The target is a spore coat protein U domain-containing protein from Alphaproteobacteria: MTWKRLIGSLVLLCSGPGAAQALQLAVPFQARINIETSCAVVADNLDFGNVGTINGGETASATVTVNCSQGTPYTLSFNPLLSITAYNGAMVNGANSVAYSAALNSAGGIGPGAAAILGLLLPQATPAAGIYTDNRTVYLSY

The starting binder is a 114-residue nanobody: QVQLVESGGGLVQVGGSLRLSCVVSGSIFSNSFVGWYRQAPGKRREMVADILSVDFTVYAGSVKGRFTISRDNAKKTSYLQMNNVKPEDTGVYYCRLFGLSSYWGQGTQVTVSS

Computed backbone of the complex, before any changes:
Amino acid sequence: MTWKRLIGSLVLLCSGPGAAQALQLAVPFQARINIETSCAVVADNLDFGNVGTINGGETASATVTVNCSQGTPYTLSFNPLLSITAYNGAMVNGANSVAYSAALNSAGGIGPGAAAILGLLLPQATPAAGIYTDNRTVYLSY
Amino acid sequence: QVQLVESGGGLVQVGGSLRLSCVVSGSIFSNSFVGWYRQAPGKRREMVADILSVDFTVYAGSVKGRFTISRDNAKKTSYLQMNNVKPEDTGVYYCRLFGLSSYWGQGTQVTVSS
Repeated sequence: MTWKRLIGSLVLLCSGPGAAQALQLAVPFQARINIETSCAVVADNLDFGNVGTINGGETASATVTVNCSQGTPYTLSFNPLLSITAYNGAMVNGANSVAYSAALNSAGGIGPGAAAILGLLLPQATPAAGIYTDNRTVYLSY
Repeated sequence: QVQLVESGGGLVQVGGSLRLSCVVSGSIFSNSFVGWYRQAPGKRREMVADILSVDFTVYAGSVKGRFTISRDNAKKTSYLQMNNVKPEDTGVYYCRLFGLSSYWGQGTQVTVSS
């Protein structure tokens, strides 16, 4: 009987096809992100500029820039509780005043977006020279 | 291109009525204020009425209670209904579309005669 000695040439079994089809383990994982809704808003000043005589019909505009998350509905108002998109106001300097009206050209949208505050001077007597101001607020709700 | 075309001007007797129309071409109508202004010979153009929102309209004191401004956004048209007209209402009437920019019509003559 033939004695073929398998020298345990620990053979660099380097490699055989078994390496190409090696044992394999697999584990699942999940990538995830949470994108939250968010809004920011800024408004330019409503500035009628330099006016010598008020005739009525002088206009000004201010941009309201709305930076909400894409697809976020929002509203704009001059009042925190009511939907108010226009008002009569007065810019004041001491005892003197200048009457004006203002309006938003839009009550809202789906962000991001923009609106304008449009102002109008009414016919009135021109008061004393000076800087006349009225502090106002635009409310964004989302 | 934005164009404003007035119509409906003409001769009207004192105490009579007249309706002016202004058709606006272009896409900016619904985002703009609409108004009517007038100019008599030798006088500066003066405000008659402006619509600032659906519930917010301003009138010159001389026309309040007699004139009514309105708008139809679907037709891109503004209207000035003039009732109980007086000789001082004589002049050229201009429609105005305003917002970030201002646009004017060419004007329509209204003449009030006794």

Residues are numbered sequentially along each chain, not by an antibody scheme. All structures, and all judgments of whether an edit helps or hurts binding, are computed rather than measured.

The site consists mostly of strands, with small target residues such as G57, A86, S101 and A103 alongside L118 and L120. In the starting binder, CDR1 residue F33 rests on target A103 and L118, while CDR2 reaches A86 to N88, S101, L120 and L122. CDR3 meets target G57 and T59, and the framework touches N55, G57 and P123. Each step edits the template, the best design so far.

Step 1 combines F56L, R96S and G99S. Binder F56 lies against target A86, Y87 and N88, R96 hydrogen-bonds to the backbone of target G57, and G99 grazes target L118. The variant will presumably bind much more weakly than the template. No reliable complex emerges. Losing an aromatic ring or a hydrogen-bond donor could be responsible, but the edits cannot be separated.

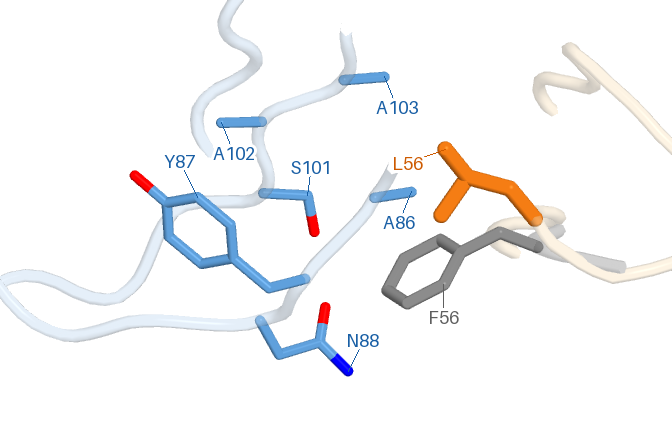
F56L is overlaid on the template's pose near target A86 to N88 and S101 to A103, with the old side chain gray, the new one orange and target residues blue. Dashes in these pictures mark polar contacts in a single prediction; some don't hold up in repeat predictions, and the text doesn't count them.

Step 2 makes R96Y alone, replacing the arginine that bonds to target G57. The interface is predicted to bind far worse, and the binder cannot be placed with confidence. Arginine's long, flexible side chain probably reaches the target backbone in a way that a rigid phenol cannot.

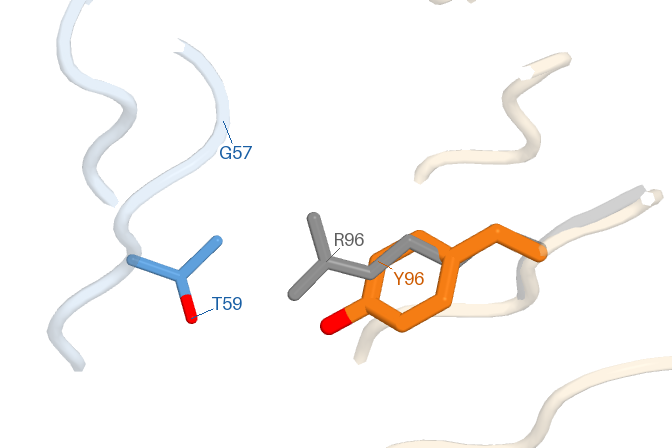
R96Y is overlaid on the template's pose beside target G57 and T59.

Step 3 examines L52Y, at a CDR2 leucine that contacts target S101. The predicted call is greatly reduced binding. There is no dependable pose to inspect, though one possibility is that tyrosine's hydroxyl fits poorly near the nonpolar target residues A103 and L120.

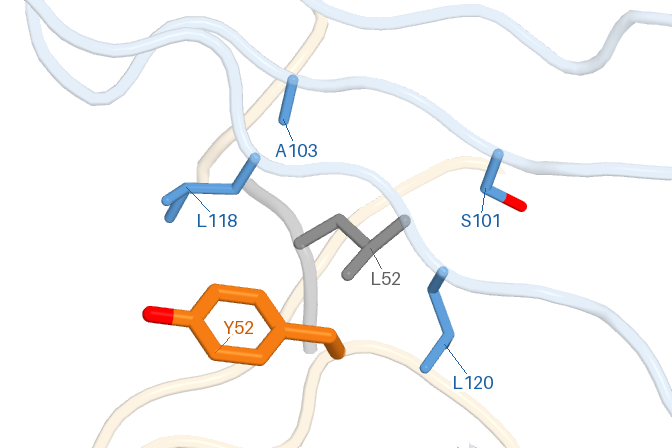
L52Y is shown with target S101, A103, L118 and L120.

Step 4 pairs F56Y with L100P. Binder F56 covers target A86 to N88, and L100 just brushes target A116. Against the template, the pair likely loses on binding. Y56 keeps the ring's contacts and adds hydrogen bonds to the backbone and side chain of target N88, while P100 skims target S61 and L118. The new bonds may not repay the cost of stripping water from the hydroxyl, although the proline's share is unknown.

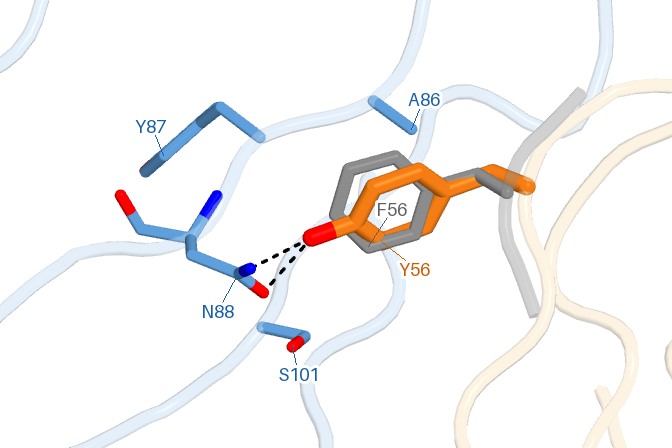
F56Y is shown with target A86, Y87, N88 and S101.

Step 5 makes F98T and G99I in CDR3, where F98 rests on target T59 and G99 lies at the edge of target L118. Per the model, these edits probably lower affinity. T98 contacts L118 instead of T59, and I99 finds no lasting partner. Elsewhere, binder F33 gains target N105 and binder L52 loses target S101. Threonine may be too small to replace the ring, but neither edit is isolated.

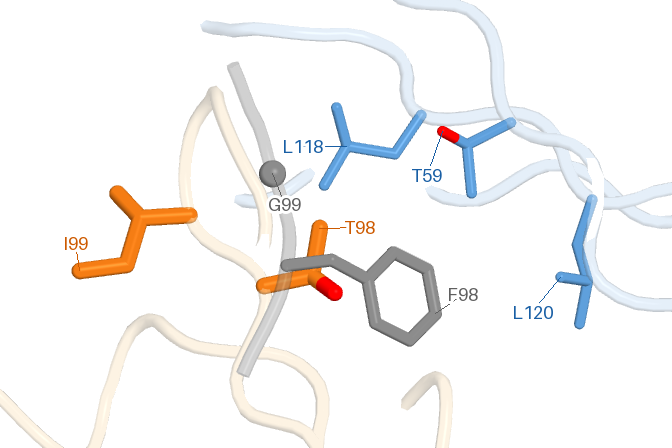
F98T and G99I are shown with target T59, L118 and L120.

Step 6 combines F33Y, L52M and G99R. Binder F33 sits on target A103 and L118, L52 meets target S101, and G99 grazes L118. The variant is expected to bind much more weakly than the template. It has no reliable pose. A hydroxyl or a charge near the target's nonpolar strand surface could be costly, though any of the three edits may contribute.

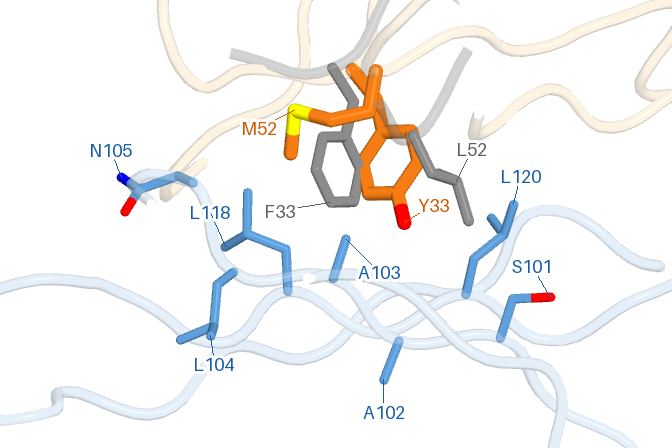
F33Y and L52M are overlaid on the template's pose near target S101 to N105, L118 and L120.

Step 7 makes F56A alone, at the ring covering target A86, Y87 and N88. The modelled interface binds far worse, and no trustworthy pose remains. This single edit suggests that the broad face of phenylalanine is an anchor for which a methyl group cannot substitute.

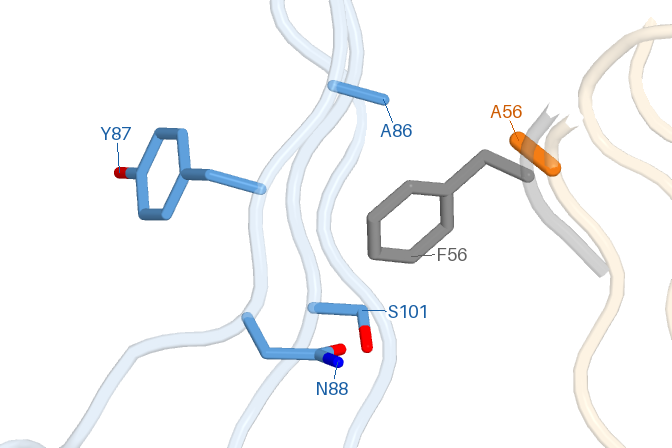
F56A is overlaid on the template's pose beside target A86, Y87, N88 and S101.

Step 8 examines F56V, G99L and S102E. Binder F56 again starts on target A86 to N88, while G99 and S102 lightly touch target L118 and T59, respectively. The prediction is sharply reduced binding. The binder's placement is uncertain. Loss of the ring could be enough, as in step 7, but the CDR3 edits may add to it.

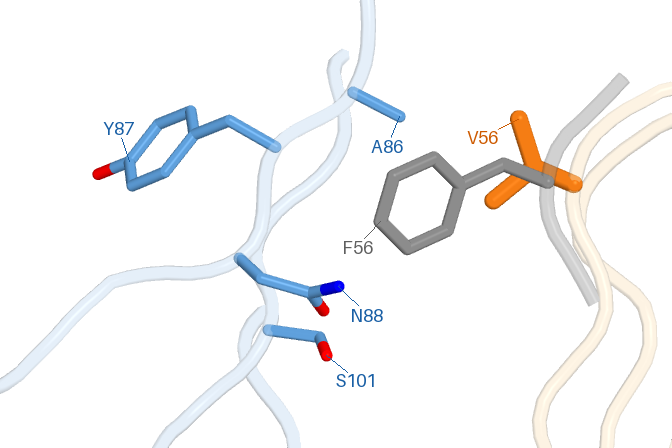
F56V is overlaid on the template's pose beside target A86, Y87, N88 and S101.

Step 9 makes S53A, at a CDR2 serine in marginal contact with target T85 and A86. Against the template, S53A likely wins on binding, and it is carried forward. A53 has no persistent target contact, and binder L52 loosens from target S101, so the contacts do not explain the gain. Alanine may favor a suitable loop shape.

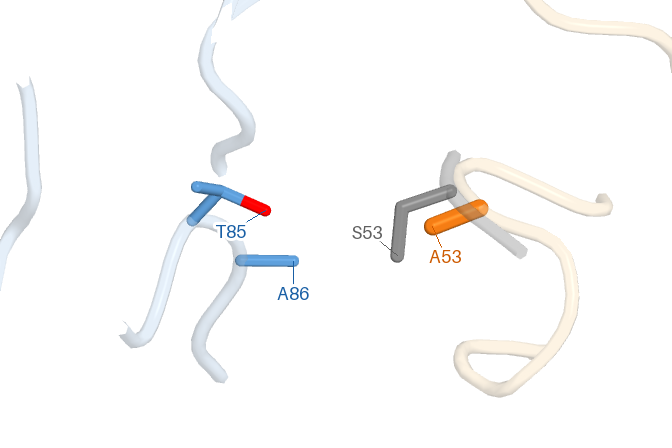
S53A is shown with target T85 and A86.

Step 10 adds S32A and V58P to the new template. Binder S32 has no stable target contact, and V58 leans on target L122. Per the model, the pair probably lowers affinity by a wide margin. A32 also lacks a partner, P58 only skims target S101, L120 and L122, and binder F98 gains target L118. Looser packing at position 58 or a change within CDR1 could be responsible.

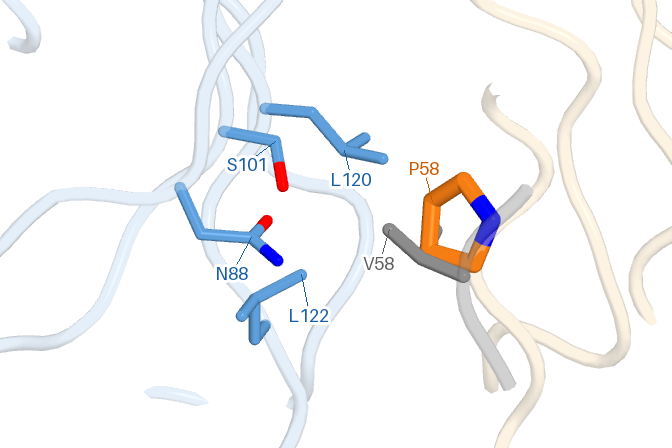
V58P is shown with target N88, S101, L120 and L122.

Step 11 combines N31T, F56A and F98H. Binder N31 brushes target N105, F56 covers target A86 to N88, and F98 now rests on target T59 and L120. The variant will presumably bind far more weakly than the template. T31 grazes target N105 and L118, H98 keeps both partners, and binder L52 regains target S101, but A56 holds no contact. Given step 7, the missing ring at 56 is the likeliest cause.

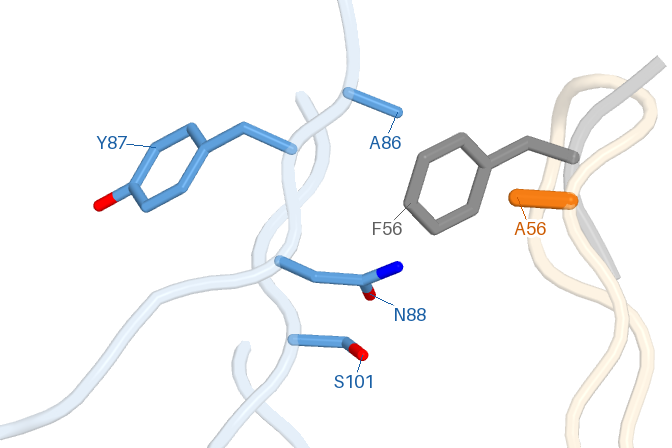
F56A is shown with target A86, Y87, N88 and S101.

Step 12 tests S32A alone, at the CDR1 serine with no steady partner on the target. The interface is computed to bind far worse. Alanine makes no lasting contact either, so direct interactions offer no explanation. The serine hydroxyl may support the loop that presents binder F33. This edit could account for step 10 without any harm from V58P.

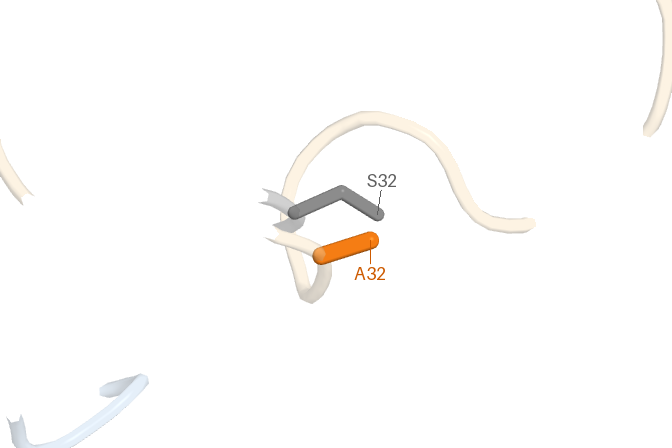
S32A is shown with no target residue near enough to draw.

Step 13 examines S30T, L52F and V58P. Binder S30 has no regular target contact, L52 only skims target S101, A103 and L120, and V58 leans on target L122. The predicted call is enhanced binding, and all three edits join the template. F52 settles on A103, P58 holds L122, and T30 remains without a partner. Binder N31, F33 and M47 also gain packing against target N105, L120 and G56, respectively. A nonpolar ring plausibly fills the space over the small A103 without the hydroxyl of step 3, but the template differs and no single edit can be credited.

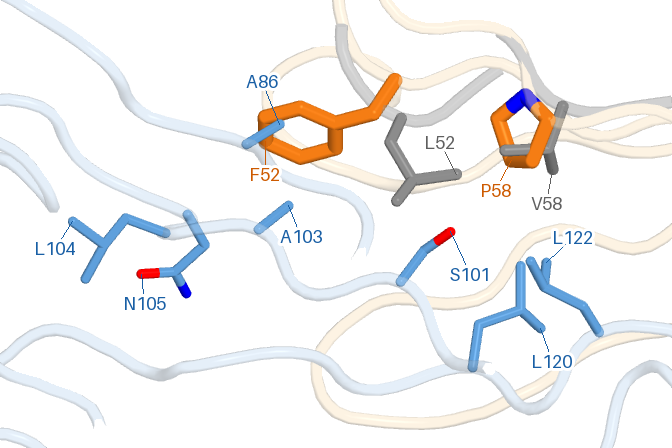
L52F and V58P are shown with target residues including A86, S101, A103, L120 and L122.

Step 14 pairs G99N with L100P. Binder G99 grazes target L118, and L100 lightly touches target N105 and A116. Against the template, the pair likely wins on binding, and both edits are kept. N99 hydrogen-bonds to N105 and lies against L118, while P100 brushes target S61, N105, A116 and L118. Binder F52 gains target A86, and binder F98 loses target G119. The pairing of two neutral amides is a plausible source of the gain. Proline may stiffen CDR3, but it also appears in the predicted loss of step 4, so its role is unresolved.

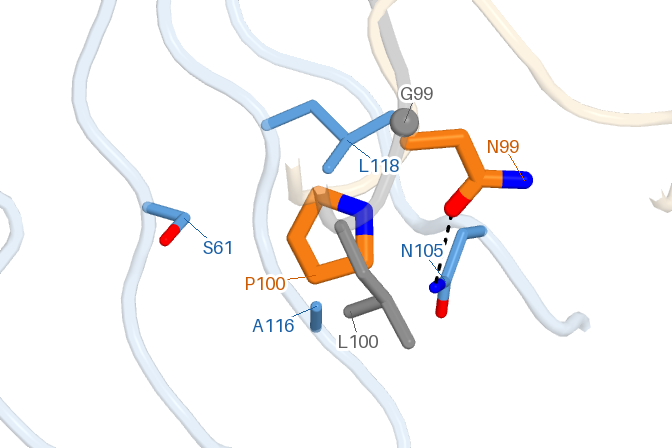
G99N and L100P are shown with target S61, N105, A116 and L118.

Step 15 combines D50G, F56V and S102Y. Binder D50 contacts target L120, F56 now covers target S101 as well as A86 to N88, and S102 grazes target T59. Per the model, the edits probably lower affinity. G50 and Y102 make no sustained contact, and V56 reaches only A86 and Y87. Binder N31 and Y37 gain hydrogen bonds to the target backbone at N105 and G57, and binder M47 trades target G56 for L120. However, binder F33 loses target A103 and L118. The lost packing apparently outweighs the new bonds.

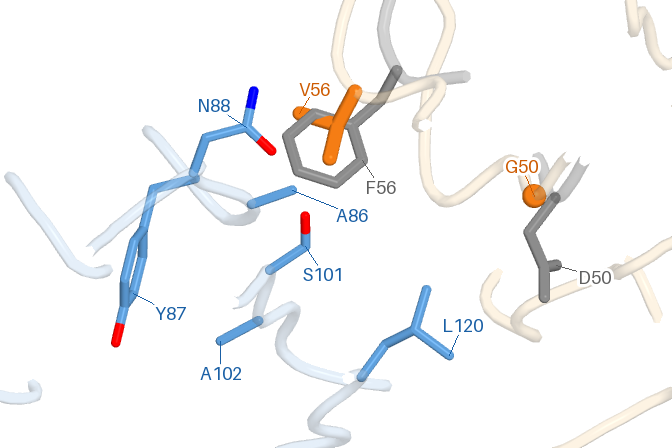
F56V and D50G are shown with target A86 to N88, S101, A102 and L120.

The best design is that of step 14, which carries S30T, L52F, S53A, V58P, G99N and L100P and is predicted to bind far better than the start: QVQLVESGGGLVQVGGSLRLSCVVSGSIFTNSFVGWYRQAPGKRREMVADIFAVDFTPYAGSVKGRFTISRDNAKKTSYLQMNNVKPEDTGVYYCRLFNPSSYWGQGTQVTVSS

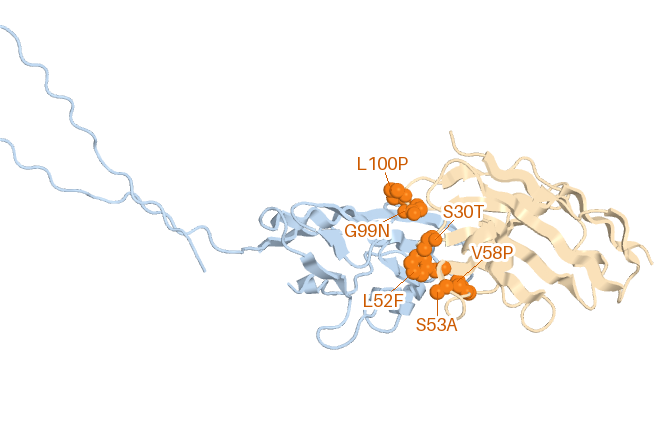
The final complex is shown with the target pale blue, the binder pale orange and the side chains that differ from the start as orange spheres.

For this target, the predictions favor nonpolar rings laid over the strands: binder F56 on target A86 to N88 and S101, F33 on A103, L118 and L120, F52 on A86 and A103, and F98 on T59 and L118. They also favor two polar links, from binder R96 to the backbone of target G57 and from binder N99 to target N105. Single edits support binder F56 and R96, along with S32 and A53, which matter despite lacking steady target contact. The other preferences, including proline at 58 against target L122 and at 100, rest on combined edits. The predictions argue against shrinking F56, placing tyrosine at 52 or 96, removing the S32 hydroxyl, or assuming that extra hydrogen bonds will make up for lost packing.